Mutations in a minibinder against sporulation protein Cse60

The target is sporulation protein Cse60 from Ligilactobacillus, or possibly one domain of it.

Target sequence: MIQVKEFSDTFFYSRETRKSSGQSLEKNINQFLKDNPDITLIDIKYSQAINGCTDDIDSTSHALVIYEVNGNESN

Starting binder sequence: SLSFFEIDFEDISLRAILEKDGDKSYLIVNVNGKEFIISIKDDVEDIVEEIIEFLKDNGYKIDDEDFLFEALQLAMESLLAILKLLQ

Here is the predicted structure of the unmutated complex.
Amino acid sequence: MIQVKEFSDTFFYSRETRKSSGQSLEKNINQFLKDNPDITLIDIKYSQAINGCTDDIDSTSHALVIYEVNGNESN
Amino acid sequence: SLSFFEIDFEDISLRAILEKDGDKSYLIVNVNGKEFIISIKDDVEDIVEEIIEFLKDNGYKIDDEDFLFEALQLAMESLLAILKLLQ
Repeated sequence: MIQVKEFSDTFFYSRETRKSSGQSLEKNINQFLKDNPDITLIDIKYSQAINGCTDDIDSTSHALVIYEVNGNESN
Repeated sequence: SLSFFEIDFEDISLRAILEKDGDKSYLIVNVNGKEFIISIKDDVEDIVEEIIEFLKDNGYKIDDEDFLFEALQLAMESLLAILKLLQ
């Protein structure tokens, strides 16, 4: 059975403070795959939009993870 | 169906779309309506340098080149990390 899971995150980086906030979307996807070893990854559709001025980077990321649940439908 | 990033920075609107042709991966980069193609290399900095060089060769004025380099590098690292998960 094909399933879809959406991931999204906002990333901010300040050049002035050299600090960032937000979390890497790929780490969240990787954690999901680790937590669900019974699924088969089919595809990831990824997009990132970055808007910046000279002082900071502002990023919005989205991913659709397309996967299949295996072996549990044999009832 | 496509993985990509977009950057709006100064007077530059850039979209980079990851494409695959068999076992090869490449970027289709569109900058303010002008398209070019870059092969995916192991070194992200080489990819980013090629993009910046294209901008300069086409007369784009970049006031803060170091900041654009950093933004492109972050975007490329994220895009390639996603590609790695699909392998």

All structures and changes in binding described here are computed predictions, not measurements.

The first variant makes three mutations in the binder's second helix: phenylalanine 67 to glutamine, isoleucine 82 to threonine and leucine 86 to glutamate. Phe67 lies against target Arg15 and Cys53 through Ile57, Ile82 against target Glu26, Ile44 and Tyr46, and Leu86 against target Leu41, Asp43 and Ile44. The predicted interaction suffers greatly. No reliable pose emerges, perhaps because polar groups replace so much hydrophobic surface.

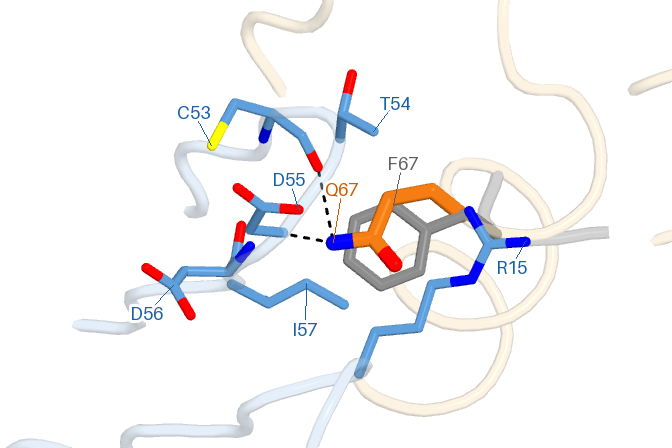
Phenylalanine 67 to glutamine near target Arg15 and Cys53 through Ile57, with the old side chain gray, the new one orange and target residues blue. The close-ups each come from a single predicted structure, whose polar contacts are dashed; the discussion ignores those that don't recur across predictions.

The starting design remains the parent for phenylalanine 4 to leucine, glutamate 70 to glycine and leucine 86 to phenylalanine. Phe4, in the binder's first strand, forms backbone hydrogen bonds with target Tyr46 and Gln48 and rests on Ser47. Glu70, in the second helix, grazes target Tyr13, and Leu86 meets target Ile44 and its neighbors. The interface is predicted to become weaker. The pose is uncertain, so contacts cannot identify the cause.

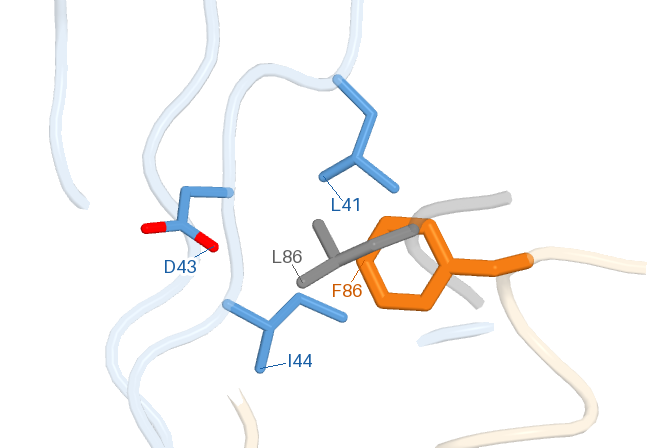
Leucine 86 to phenylalanine beside target Leu41, Asp43 and Ile44.

Another variant pairs glutamate 6 to arginine with alanine 75 to leucine. Glu6 bonds through its backbone to target Gln48 and Ile50, which Ala75 brushes from the second helix. Predicted binding goes down. There is no dependable pose, although leucine might crowd the space between helix and target strand.

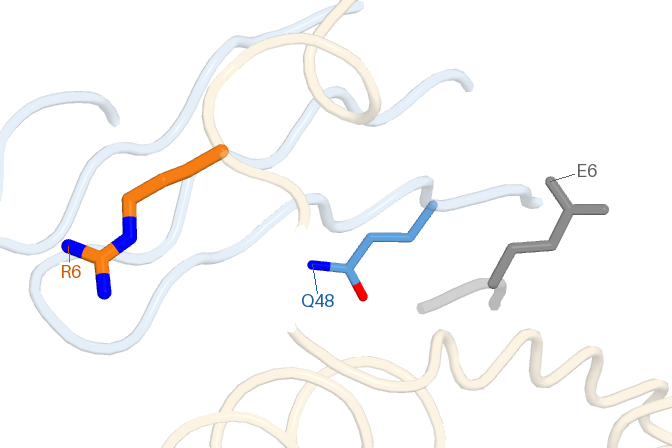
Glutamate 6 to arginine near target Gln48, with the variant overlaid on the earlier pose.

Phenylalanine 67 to arginine and leucine 86 to asparagine alter the contacts around target Ile57 and Ile44, respectively. The binder is expected to be neither tighter nor weaker. Arg67 hydrogen bonds to the backbone of target Gly52 and Thr54, and Asn86 to that of target Ile44. These bonds may offset reduced packing and the like charge of nearby target Arg15.

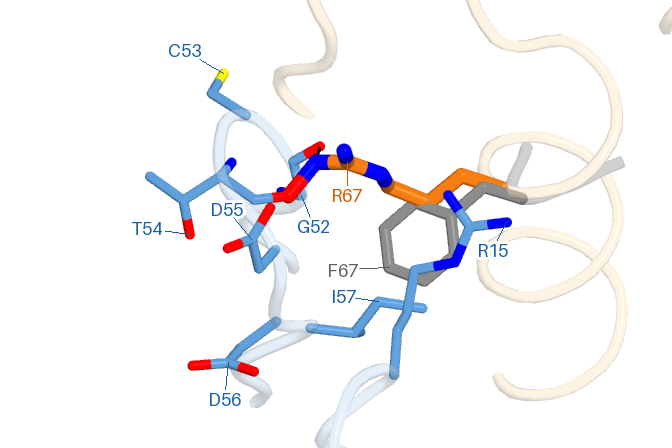
Phenylalanine 67 to arginine among target Arg15 and Gly52 through Ile57.

Phenylalanine 4 to tyrosine, over target Ser47, comes with serine 78 to glycine, at a helix position that skims target Glu26, Tyr46 and Gln48. The model expects essentially unaltered binding. Tyr4 keeps the original contacts, and the serine probably contributed little.

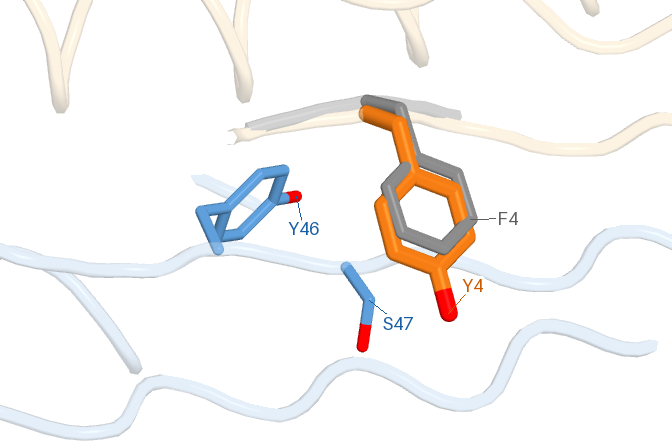
Phenylalanine 4 to tyrosine beside target Tyr46 and Ser47.

The next variant combines glutamate 6 to serine, leucine 85 to methionine and leucine 86 to valine. Glu6 pairs with the target strand, Leu85 touches target Ile29 and Ile44 near the end of the second helix, and Leu86 reaches target Leu41. The predicted interaction is largely unaffected. Ser6 preserves the pairing, Met85 extends to target Glu26 and Asn30, and Val86 loses Leu41, so gains and losses may cancel.

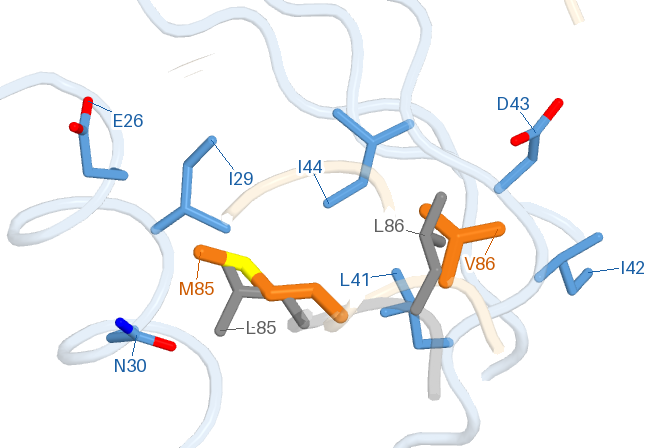
Leucine 85 to methionine and leucine 86 to valine near target Glu26, Ile29, Asn30 and Leu41 through Ile44.

Glutamate 6 to methionine, opposite target Gln48 and Ile50, is tested with isoleucine 82 to glutamate, against target Glu26, Ile44 and Tyr46. The modelled interface becomes much weaker. No trustworthy pose results. A negative charge plausibly suits neither the hydrophobic patch nor target Glu26, and both polar replacements of Ile82 accompany large losses, although neither is tested alone.

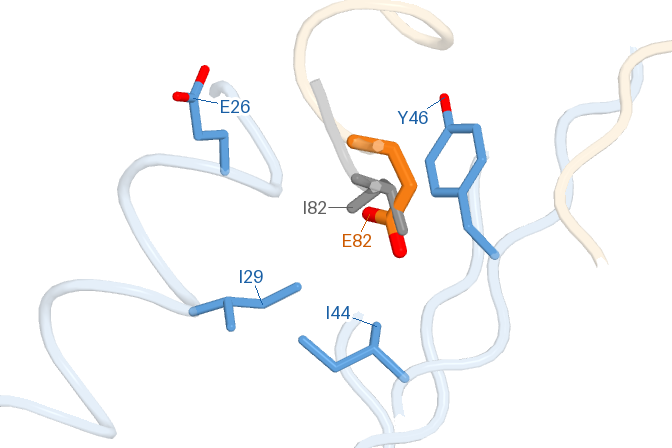
Isoleucine 82 to glutamate among target Glu26, Ile29, Ile44 and Tyr46.

Phenylalanine 67 to valine, glutamate 70 to tyrosine and alanine 81 to asparagine all fall in the second helix. The original residues cover target Arg15 and Cys53 through Ile57, graze target Tyr13, and touch target Glu26, respectively. Predicted binding stays about level. Val67 retains only Arg15 and Ile57, but Tyr70 settles against Tyr13, Asn81 hydrogen bonds to Glu26, and binder Asp66 gains a salt bridge to Arg15, possibly in compensation.

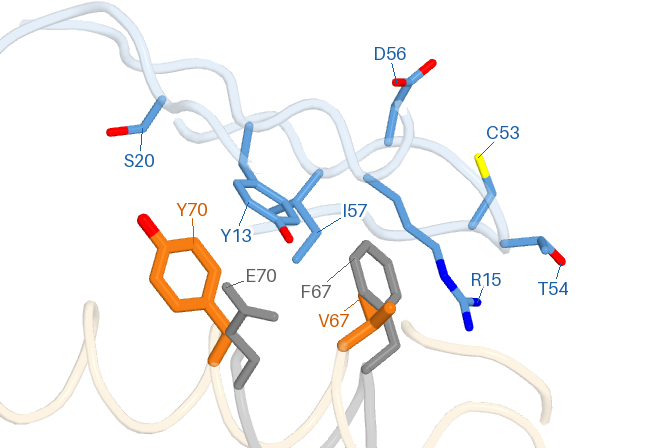
Phenylalanine 67 to valine and glutamate 70 to tyrosine near target Tyr13, Arg15 and Ile57.

Phenylalanine 67 to leucine, alanine 75 to asparagine and leucine 86 to asparagine change residues facing target Ile57, Ile50 and Ile44, respectively. The binder is predicted to become far weaker. The pose is unresolved. Because Asn86 and a smaller residue 67 are each tolerated in other variants, suspicion falls on the enlarged, polar side chain at 75.

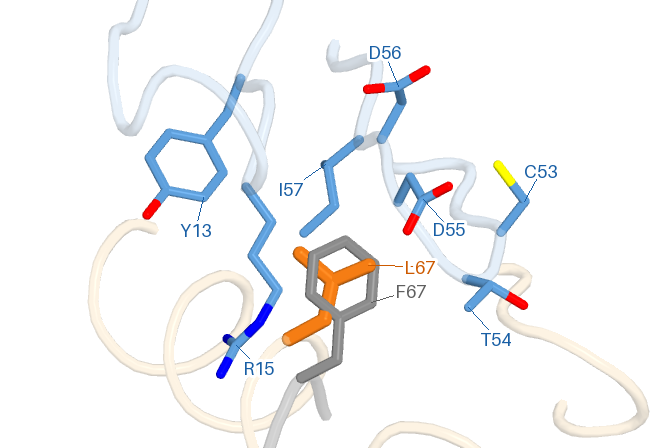
Phenylalanine 67 to leucine near target Tyr13, Arg15 and Cys53 through Ile57.

Phenylalanine 4 to glutamine, over target Ser47, accompanies leucine 85 to tryptophan, against target Ile29 and Ile44. The model expects diminished binding. Gln4 keeps its contacts, while Trp85 adds target Glu26 and Asn30, hydrogen bonding to the latter. However, binder Phe67 and Ile82 lose some packing. The bulky indole may disturb the helix, or the ring at position 4 may be missed.

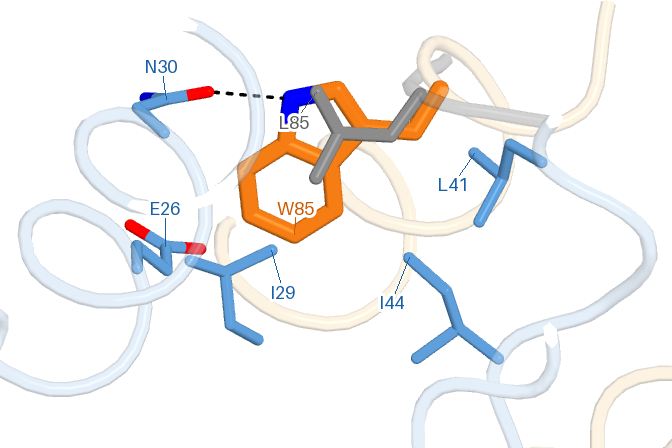
Leucine 85 to tryptophan among target Glu26, Ile29, Asn30, Leu41 and Ile44.

Still on the starting design, serine 3 to isoleucine is paired with glutamate 70 to lysine. Ser3, in the first strand, touches target Tyr46 and hydrogen bonds to its backbone, while Glu70 only brushes target Tyr13. The predicted interaction benefits, and both mutations are carried forward. Ile3 gives up the hydrogen bond but lies against Tyr46, whose backbone now bonds to binder Leu2. Lys70 and binder Phe67 both meet Tyr13. Isoleucine's preference for strands and lysine's fit against an aromatic ring could each contribute.

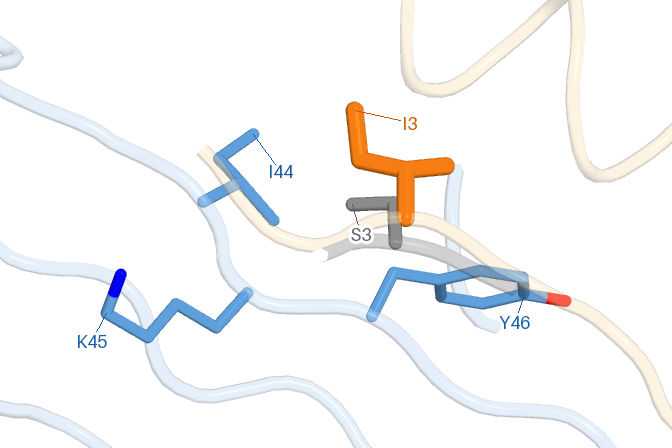
Serine 3 to isoleucine beside target Ile44, Lys45 and Tyr46.

On this new best design so far, phenylalanine 4 to tyrosine is made alone, again over target Ser47. The interface is predicted to be neither stronger nor weaker. The ring contact and backbone bonds persist, suggesting that the hydroxyl adds little.

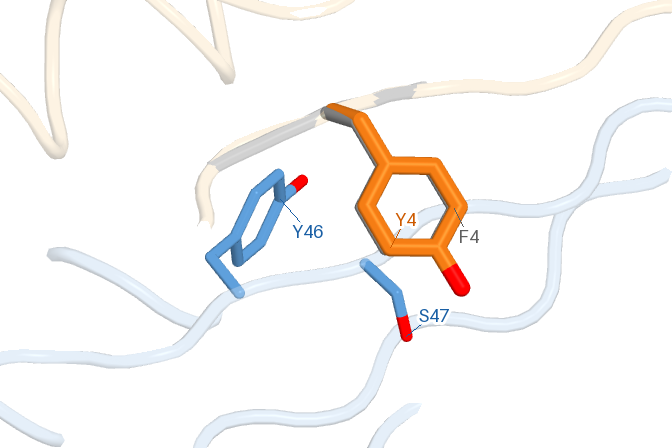
Phenylalanine 4 to tyrosine next to target Tyr46 and Ser47.

Leucine 2 to glutamine changes the residue just before the first strand, whose backbone bonds to target Tyr46. Computed binding holds roughly steady. Gln2 keeps that bond, which presumably depends little on the side chain.

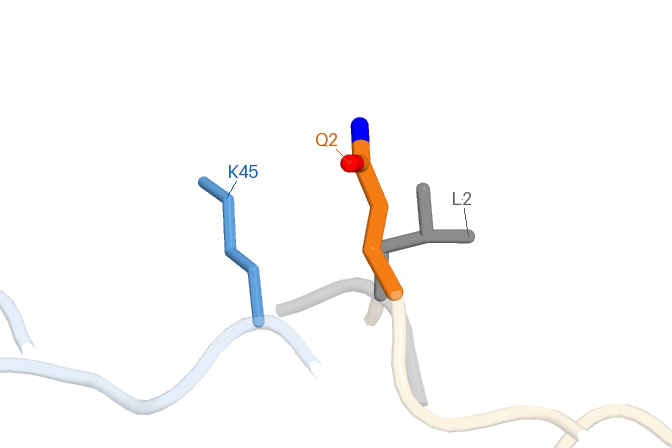
Leucine 2 to glutamine near target Lys45.

Phenylalanine 5 to alanine and alanine 71 to aspartate affect a strand residue resting on target Gln48 and a helix residue touching target Ile57. The result is a weaker predicted binder. Ala5 scarcely reaches Gln48, and Asp71 holds a charge against the nonpolar Ile57. Either could account for the loss.

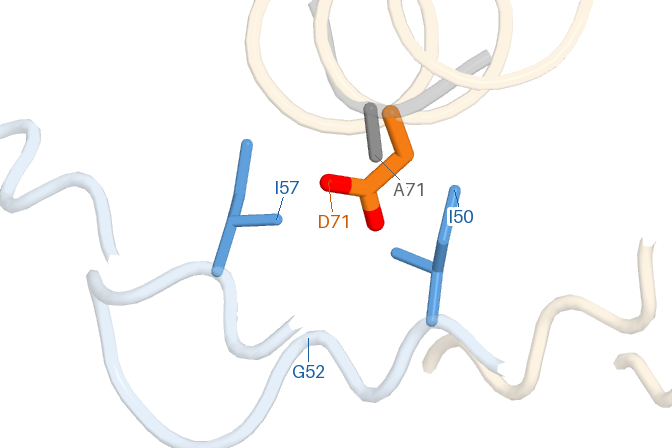
Alanine 71 to aspartate near target Ile50, Gly52 and Ile57.

Phenylalanine 67 to methionine replaces the ring that now spans target Tyr13, Arg15 and Cys53 through Ile57. The model expects improved binding, and this variant becomes the best design so far. Met67 releases Cys53 and Asp55 but keeps the rest. Binder Phe9 takes up Cys53, and binder Ser1 hydrogen bonds to target Asp43 and Ile44. A long, flexible side chain may fit this surface more easily than a rigid ring.

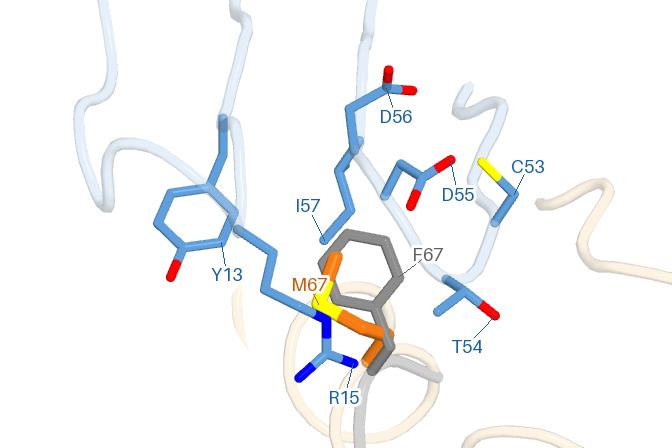
Phenylalanine 67 to methionine among target Tyr13, Arg15 and Cys53 through Ile57.

The methionine design then receives aspartate 8 to asparagine, glutamate 10 to asparagine and alanine 75 to glycine. Asp8 pairs with the backbone of target Ile50 and Gly52, Glu10 grazes Gly52 from a loop, and Ala75 grazes target Gln48 and Ile50. The predicted interaction benefits, and all three mutations are kept. Their own contacts change little, but binder Leu74 now rests on Ile50. Glycine may let the helix approach more closely, and removing negative charge may ease repulsion from target Asp55 and Asp56. The effects cannot be separated.

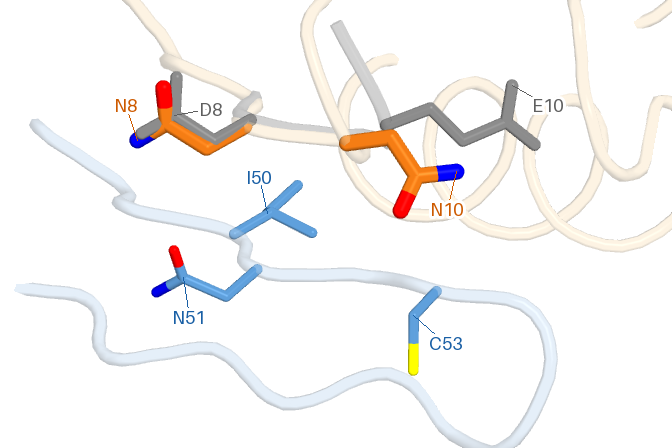
Aspartate 8 to asparagine and glutamate 10 to asparagine near target Ile50, Asn51 and Cys53.

From this best design so far come phenylalanine 4 to leucine, phenylalanine 9 to alanine and aspartate 64 to proline. Phe4 covers target Ser47, Phe9 covers target Gly52 and Cys53, and the loop residue Asp64 forms a salt bridge with target Arg15 and touches Thr54. The modelled interface becomes much weaker. Leu4 keeps only its backbone bonds, Ala9 hardly reaches Gly52, and Pro64 makes no stable contact. Losing both rings and the salt bridge together probably explains the drop.

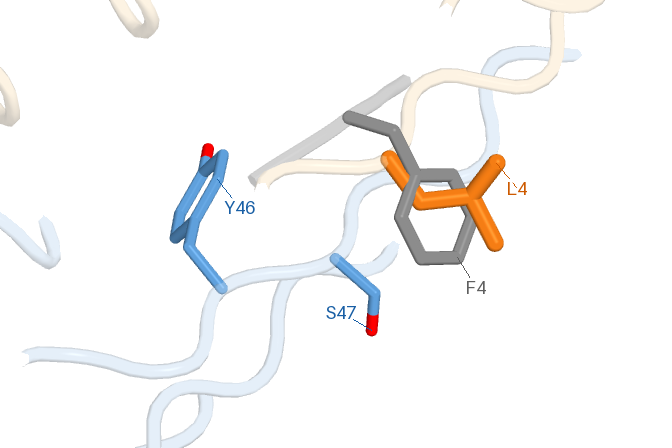
Phenylalanine 4 to leucine beside target Tyr46 and Ser47.

Glutamate 6 to tyrosine and isoleucine 7 to lysine are made on the same parent. Glu6 pairs with target Gln48 and Ile50, and Ile7 lies against Ile50. Predicted binding falls sharply. The pose shifts: Tyr6 meets target Ala49 and Thr60, Lys7 makes a backbone hydrogen bond with target Asn51, and much of the original pairing disappears. A charge in place of the hydrophobic Ile7 may drive the rearrangement.

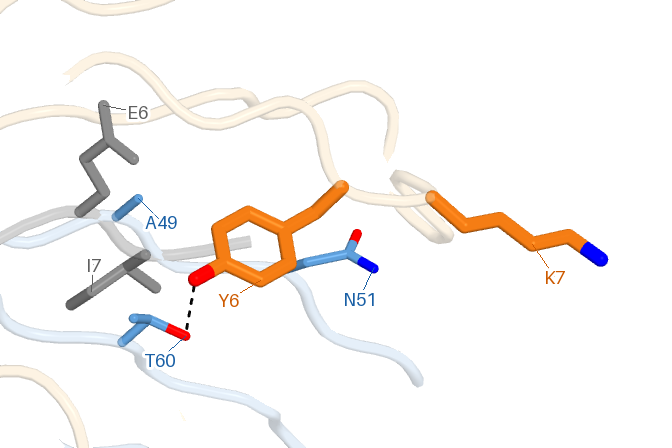
Glutamate 6 to tyrosine and isoleucine 7 to lysine near target Ala49, Asn51 and Thr60, with the old binder overlaid on the new pose.

The best design overall carries Ile3, Asn8, Asn10, Met67, Lys70 and Gly75. It is predicted to bind far better than the starting design, and its interface is modelled with confidence.

Final binder sequence: SLIFFEINFNDISLRAILEKDGDKSYLIVNVNGKEFIISIKDDVEDIVEEIIEFLKDNGYKIDDEDMLFKALQLGMESLLAILKLLQ

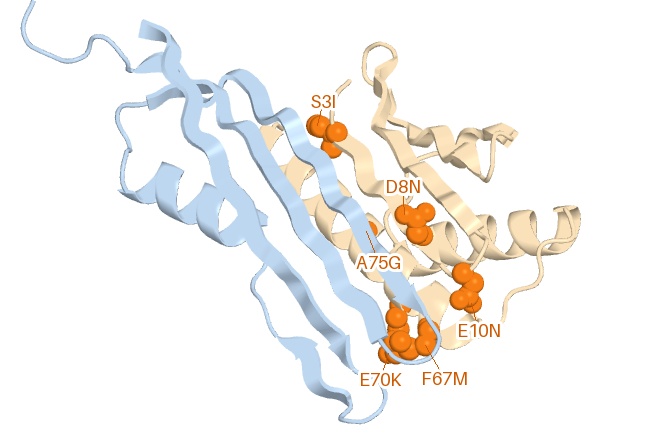
The final complex, with the target pale blue, the binder pale orange and side chains that differ from the start as orange spheres.

The predictions favor a binder strand whose residues 2, 4, 6 and 8 pair with the backbone of target Tyr46 through Gly52. Along it, they favor isoleucine at 3 and 7, aromatic rings at 4, 5 and 9, and glutamate or serine at 6. Beside it, the preferred arrangement has Asp64 against target Arg15, Met67 across target Tyr13, Arg15 and Ile57, Lys70 on Tyr13, Leu74 on target Phe11 and Ile50, and small residues at 71 and 75. Farther along the helix, aliphatic side chains at 82 and 85 cover the patch around target Ile44, while 86 is more tolerant. Most of these preferences are inferred from combined mutations. With that caution, the predictions argue against polar residues at 82, charges at 7 or 71, larger side chains at 75, tryptophan at 85, and stripping away the strand's rings or the salt bridge to Arg15.